User: The target is bS16, a protein of the bacterial small ribosomal subunit.

Target sequence: MSTSMRLKRFGSKKRPDYRIVVMDSRSATNSRTIEEVGQYHPIAEKDKQVVLNVEKIKDWLAKGAQPSDTVKHLLNSNGVTITRTVQE

Starting nanobody: QVQLVESGGGLVQAGDSLRLSCAASGRTDSVRTMAWFRQAPGKEREFVAAIILNFGLTYYADSVRGRFTISKDNAKNTVNLRMNSLKSEDTAIYYCAAGDDLDGELIPLEEVYDYWGQGTQVTVSS

Predicted starting complex, target first:
């Protein structure tokens, strides 16, 4: 099963709000969110704009979930670095 | 409502550079992504480039990657498209578009843009 991690619009144009969600990439007609793993609040104060469930995010990435470019940006900008393990 | 005004189009020769600008006005607090599309005669409108304003992330169609650069003006709700090494194939009406979708996989799709400009003609002669 192919999964992706995407930034999905939630809320209204006046109060925009976004969720970081894991979705099944193959089920476009049944676009069900498998799990919500974070939030992005673009109009909140900077330190409150991004909420991450880091444990869940890392677990899903380890299972092969593919983050979109915007999710990668939010993760990297907020201290969650997805680094391939450097072999020693 | 958001109004988009394109400028900078014109007639140039192959190999030249051109800079397009798009200024957004109105209720711009909902504008988070701005993009350029183009439509050549007899063809469907196609994605050219986009920028997610707060993230600074940029996206390019393969046909323009390395030649075109999209950027934003920090002082304004304005984006620019610097087009280098222009080819006759770049001849088209260029449209500015704006929306609030942040799903990076949807950025090239016309459906995610709520507001569109009138277009500016770019003609590249050989």
């Amino acid at each position: 099963m192919s999964t992706s991690m995407r930034l999905k619009r939630f809320g209204s144009k006046k109060r925009p709000d976004y969720r970081i969600v894991v979705m099944d990439s193959r089920s476009a007609t049944n676009s069900r969110t498998i799990e919500e793993v974070g939030q992005y609040h673009p109009i909140a104060e900077k330190d409150k704009q991004v909420v991450l469930n880091v444990e869940k995010i890392k677990d899903w990435l380890a299972k092969g979930a593919q983050p979109s470019d915007t999710v990668k940006h939010l993760l990297n900008s907020n201290g969650v670095t997805i680094t391939r393990t450097v072999q020693e | 409502q958001v109004q988009l005004v394109e400028s900078g189009g014109g007639l140039v020769q192959a190999g030249d550079s051109l800079r397009l600008s798009c200024a957004a006005s109105g209720r711009t607090d909902s504008v988070r992504t701005m993009a350029w599309f183009r439509q050549a005669p007899g063809k469907e409108r196609e994605f050219v480039a986009a920028i997610i304003l707060n993230f600074g992330l940029t996206y390019y169609a393969d046909s323009v990657r390395g030649r075109f650069t999209i950027s934003k003006d920090n002082a304004k709700n304005t984006v620019n498209l610097r087009m280098n090494s222009l080819k006759s194939e770049d001849t088209a009406i260029y449209y500015c578009a704006a929306g609030d979708d942040l799903d990076g996989e949807l950025i090239p799709l016309e459906e995610v843009y709520d507001y569109w400009g009138q277009g500016t003609q770019v003609t590249v002669s050989s």

Which site does the nanobody cover?

Advisor: It covers a basic patch (target R6, R9, K13), a hydrophobic strand surface (target L7, Y18, Y40) and a helix (target D69, T70, H73, L74). All structures and binding outcomes here are computed, not measured. Numbering is sequential along each chain, not an antibody scheme, and residues are the binder's unless called the target's.

User: Do G to N at position 104 and E to F at position 105 tighten binding?

Advisor: Yes, predicted binding is tighter, making this the current lead. In CDR3, N104 hydrogen-bonds to the backbone of target D69, where glycine only grazed nearby residues. F105 keeps contact with target R6 and adds target S68, while Y59 gains a hydrogen bond to target D69. Either swap could be responsible.

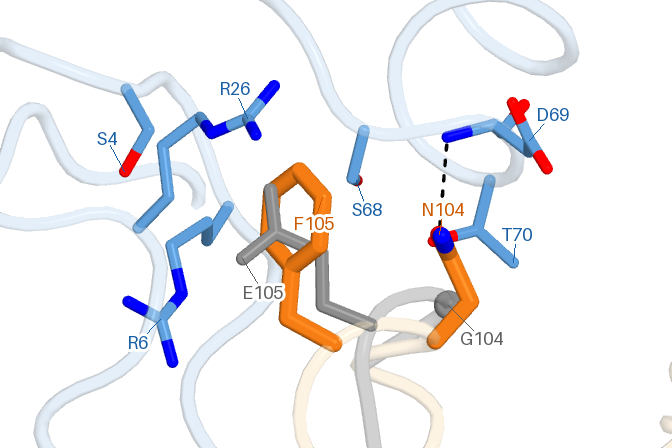
Swaps at 104 and 105 near target R6, S68 and D69, with old side chains gray, new ones orange and target residues blue. Throughout, dashed lines are the polar contacts of just the one model drawn; the text goes by what most predictions agree on, which may be fewer bonds.

User: Do R to G at position 32, T to S at position 33 and F to M at position 105 make it stick better?

Advisor: No, predicted binding is far worse. G32 loses target P42, M105 only brushes target S68, and D103 loses its salt bridge to target R6. Position 33 has no steady contact either way.

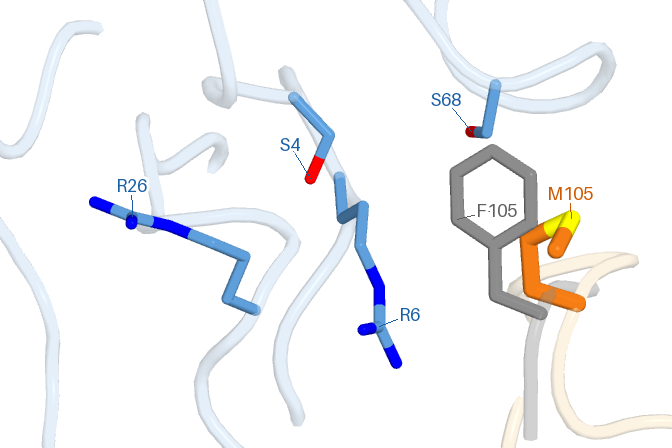
F to M at position 105, near target R6 and S68.

User: Tighter, looser or the same: R to V at position 32, L to V at position 102 and F to D at position 105?

Advisor: Much looser, as modelled, with no reliable pose. The original residues rest against target P42, L7, Y18, Y40, R6 and S68, so shortening all three may remove too much packing.

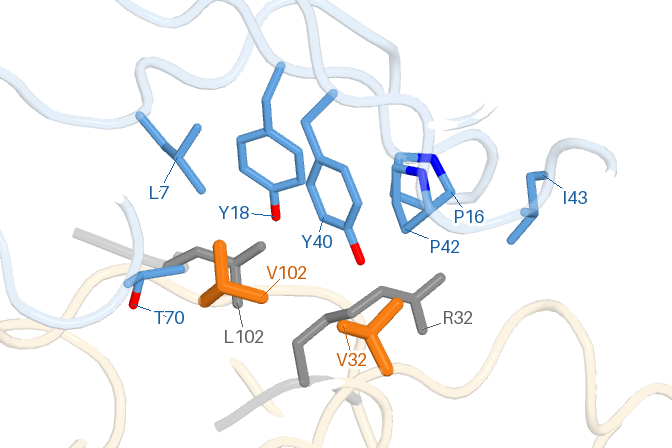
Valines at 32 and 102, near target Y18, Y40 and P42.

User: Which ranks higher, the current lead or F to S at position 55 with D to S at position 114?

Advisor: The lead, by a wide predicted margin. The variant has no dependable placement. Serine probably replaces neither F55's ring against target Y40, T70, H73 and L74 nor D114's salt bridge to target K13.

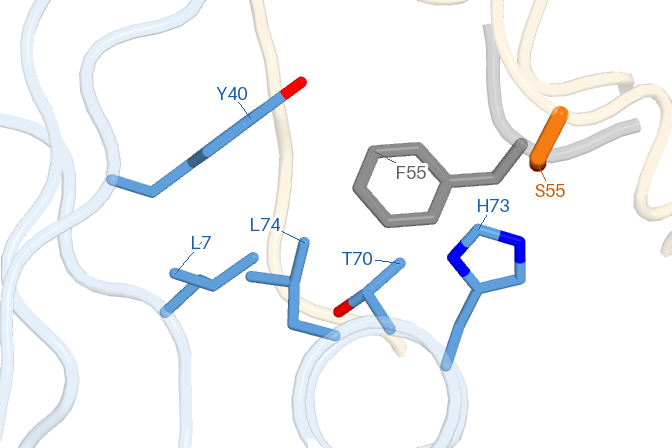
F to S at position 55, overlaid on the lead's pose near target Y40 and H73.

User: Should N to G at position 104 and F to A at position 105 leave binding intact?

Advisor: Expect a change for the worse. G104 loses the hydrogen bond to target D69, A105 scarcely reaches target R6, and Y59 also lets go of target D69.

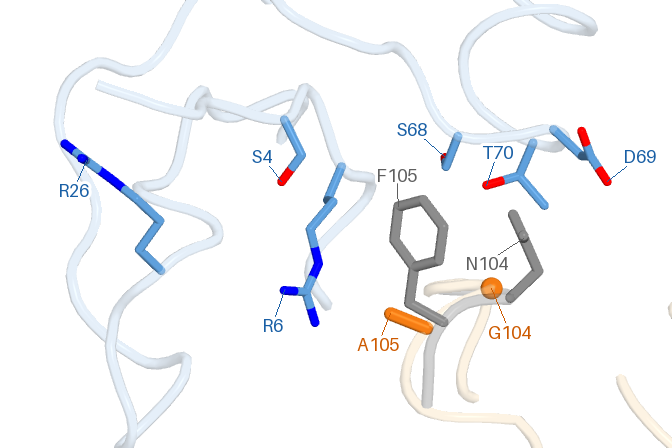
G104 and A105 near target R6 and D69.

User: Is binding tighter with Y to N at position 59 and D to Q at position 103?

Advisor: No, it is predicted to be far weaker, with no clear pose. Neutral glutamine cannot keep D103's salt bridge to target R6, and asparagine may fall short of target D69, which Y59 hydrogen-bonds.

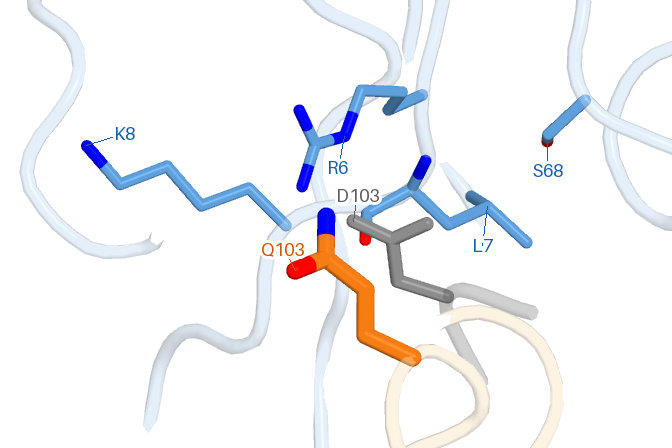
D to Q at position 103, overlaid on the lead's pose near target R6.

User: Do D to Q at position 100 and L to W at position 102 help?

Advisor: No, modelled binding is much worse, and the pose is uncertain. Glutamine lacks the charge that pairs D100 with target R9, and tryptophan may crowd leucine's place against target L7, Y18 and Y40.

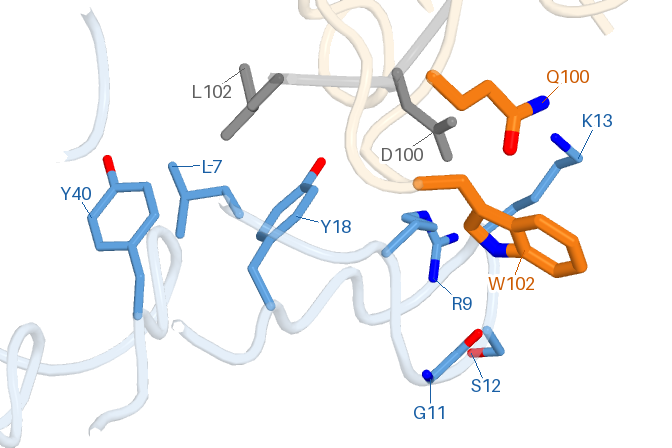
Q100 and W102 overlaid on the lead's pose near target R9 and Y18.

User: What is the verdict on D to I at position 100 and L to M at position 102?

Advisor: Far looser in the prediction, again without a trustworthy pose. Methionine stays hydrophobic but is more flexible than leucine, and isoleucine cannot form a salt bridge with target R9. Either may contribute.

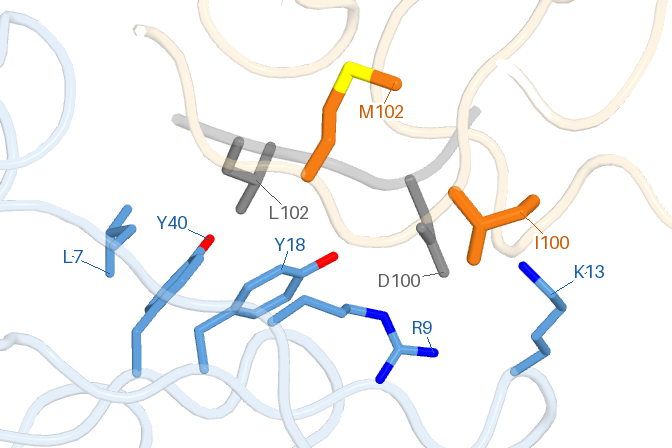
I100 and M102 overlaid on the lead's pose near target R9 and Y40.

User: How do L to V at position 102 and N to D at position 104 rank against the current lead?

Advisor: The lead is predicted to bind more strongly. V102 keeps target Y18 and Y40 but loses target L7 and T70. D104 adds hydrogen bonds, yet its negative charge sits near target D69, which may offset them.

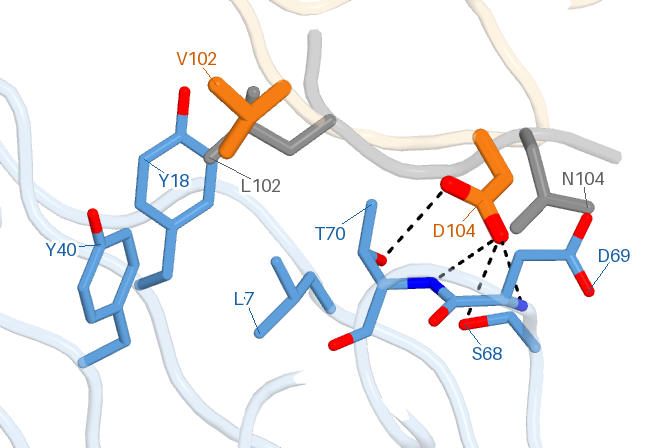
V102 and D104 near target Y18, Y40 and D69.

User: Does binding change with L to V at position 102, N to D at position 104 and F to D at position 105?

Advisor: Predicted binding is about the same, so the lead stays. Only D105 differs from the previous round, and it forms a salt bridge with target R6. That pairing, perhaps with a new one between D101 and target R9, seems to make up the deficit.

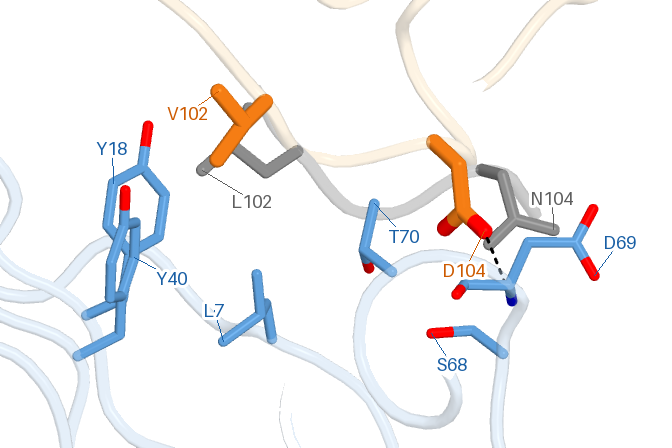
V102 and D104 near target L7, D69 and T70.

User: Do I to K at position 52 and Y to R at position 59 bind more tightly?

Advisor: No, far less tightly by prediction, with no settled pose. I52 lies against target T70 and Y59 against target D69. Positive charges might seem suited to that aspartate, but the original shapes may matter more.

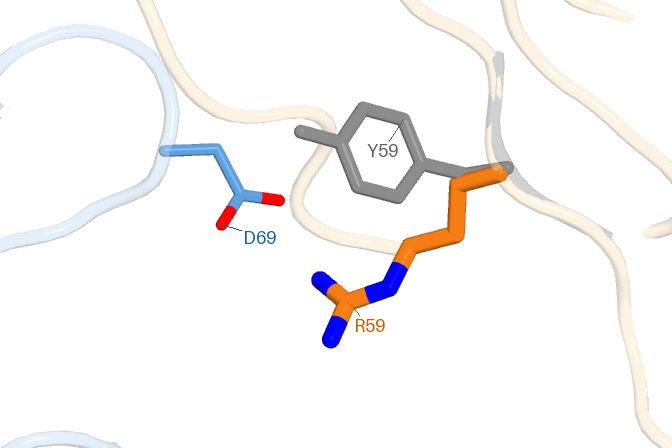
Y to R at position 59, overlaid on the lead's pose near target D69.

User: Do N to G at position 104 and F to M at position 105 improve things?

Advisor: No, computed binding is far worse, and no reliable pose emerges. The swaps remove the amide bonding to target D69 and the ring against target R6. The contacts don't explain why methionine fares worse than alanine alongside G104.

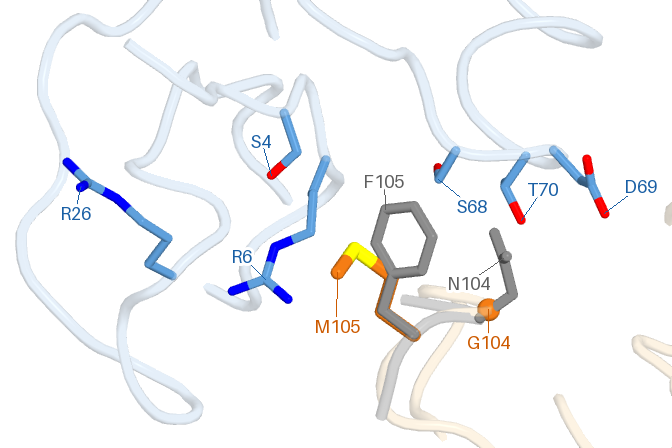
G104 and M105 near target R6, S68 and D69.

User: Tighter or looser with L to Y at position 102 and N to Y at position 104?

Advisor: Much looser, as predicted, with its placement unresolved. Two bulky rings may not fit where L102 meets target L7, Y18 and Y40 and N104 meets target D69.

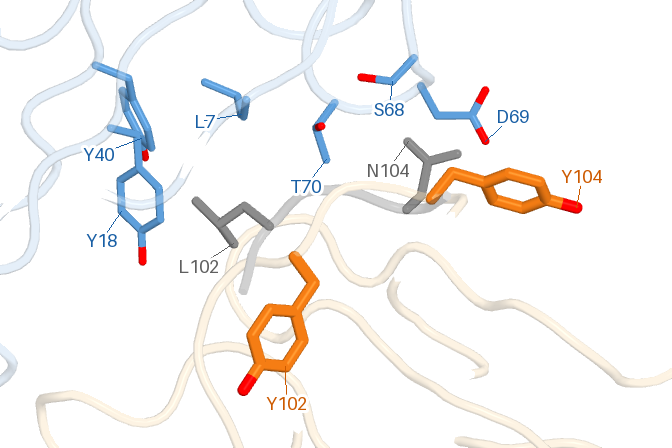
Tyrosines at 102 and 104, overlaid on the lead's pose near target Y40 and D69.

User: Which is stronger, the current lead or R to Q at position 27 with R to M at position 32?

Advisor: The variant is predicted stronger and becomes the current lead. M32 keeps contact with target P42, Q27 drops a glancing contact with target K14, and S30 now meets target P16. Removing two positive charges from CDR1 plausibly eases repulsion from this basic loop, though neither swap is isolated.

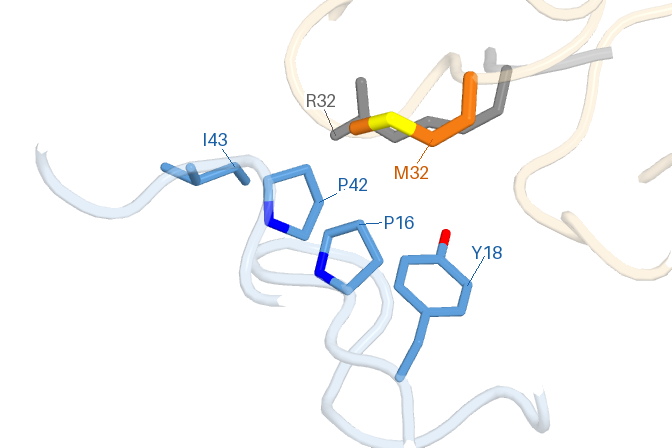
R to M at position 32, near target P16 and P42.

User: Should S to N at position 30 and V to I at position 112 change binding?

Advisor: Expect it to stay roughly intact, so neither swap is kept. N30 trades contact with target P16 for packing and a backbone hydrogen bond at target K13. Position 112 has no steady contact before or after.

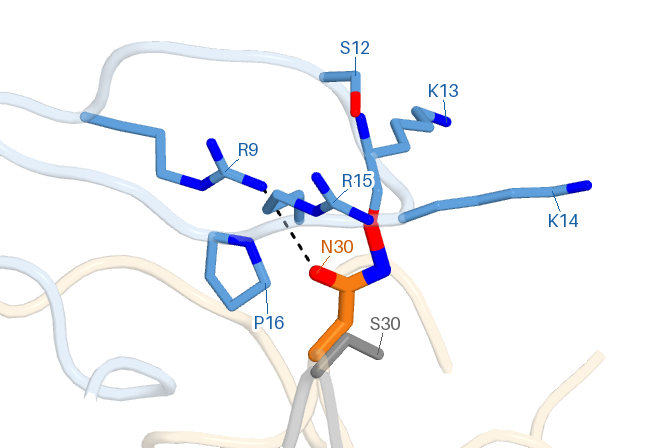
S to N at position 30, near target K13 and P16.

User: Is binding tighter with D to G at position 100 and D to T at position 114?

Advisor: No, it is modelled as far weaker, without a credible pose. These aspartates form salt bridges with target R9 and K13, so the basic patch probably loses important partners.

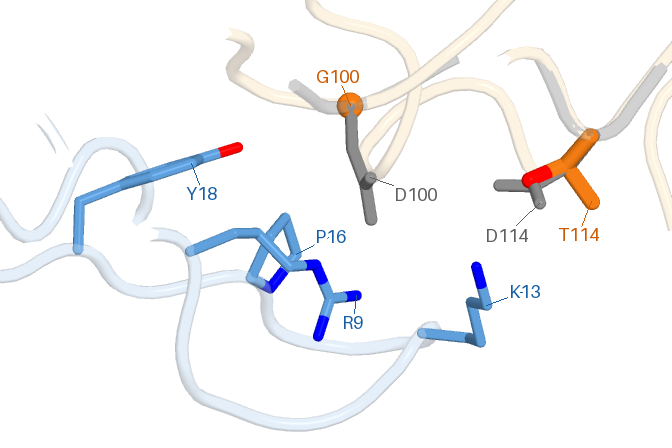
G100 and T114 overlaid on the lead's pose near target R9 and K13.

User: Do S to N at position 30, G to N at position 56 and D to S at position 101 make it stick better?

Advisor: Yes, predicted binding improves, and all three enter the current lead. N30 hydrogen-bonds to target R9 and the backbone of target K13 while keeping target P16, and D100 gains a salt bridge to target K13. Positions 56 and 101 make no steady contact. Since N30 with I112 brings no gain, they may help indirectly through loop shape.

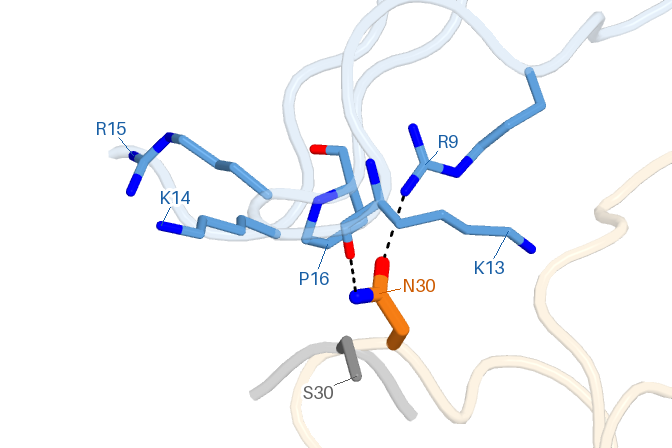
S to N at position 30, near target R9, K13 and P16.

User: What is the verdict on N to T at position 54, Y to N at position 59 and D to E at position 103?

Advisor: Far looser by prediction, with no firm pose. N54 only skims target Y40 and P42, so likelier causes are losing Y59's hold on target D69 or lengthening the acid paired with target R6.

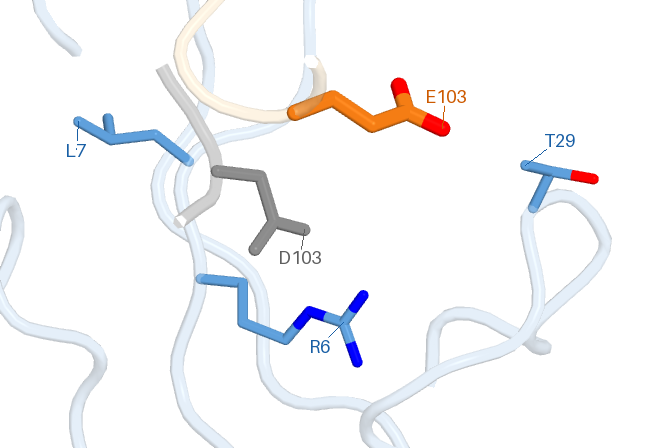
D to E at position 103, overlaid on the lead's pose near target R6.

User: How do I to V at position 52 and L to R at position 57 rank?

Advisor: The current lead is predicted to be much stronger. V52 no longer reaches target T70, and R57 loses it too, touching target D69 without a salt bridge. This helix face seems to prefer hydrophobic packing.

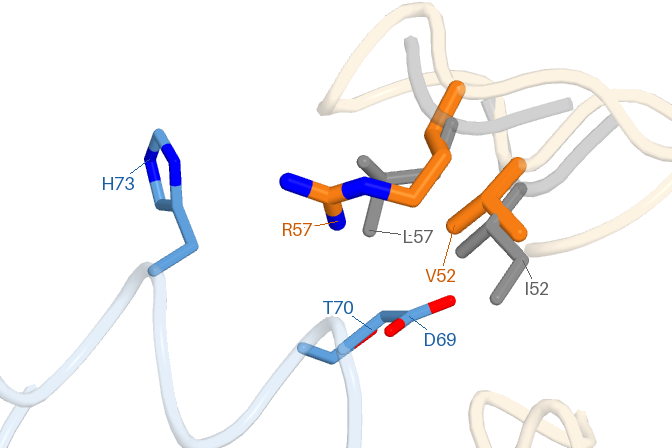
V52 and R57 near target D69, T70 and H73.

User: Which design is best overall?

Advisor: The current lead, predicted to bind far better than the start. It carries Q27, N30, M32, N56, S101, N104 and F105.

Final sequence: QVQLVESGGGLVQAGDSLRLSCAASGQTDNVMTMAWFRQAPGKEREFVAAIILNFNLTYYADSVRGRFTISKDNAKNTVNLRMNSLKSEDTAIYYCAAGDSLDNFLIPLEEVYDYWGQGTQVTVSS

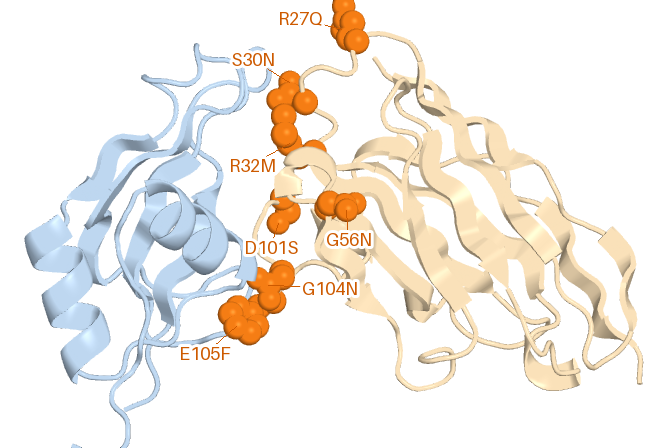
The final complex, target pale blue and binder pale orange, with side chains changed from the start as orange spheres.

User: What does this target want from a binder?

Advisor: The predictions favor acids facing its basic patch: D100, D103 and D114 against target R9, R6 and K13. They favor a medium-sized hydrophobic side chain, L102, on target L7, Y18 and Y40, with aromatic F55 and aliphatic I52 and L57 along the helix.

Neutral hydrogen-bonding groups suit the edges: Y59 and N104 at target D69, and N30 at target R9 and K13, with uncharged M32 against the target's prolines. Position 105 can meet target R6 with phenylalanine or, in one background, aspartate.

The predictions disfavor neutralizing those three acids, large rings at 102, methionine at 105 and added positive charge in CDR2. Because the swaps come in groups, most single-position preferences remain inferences.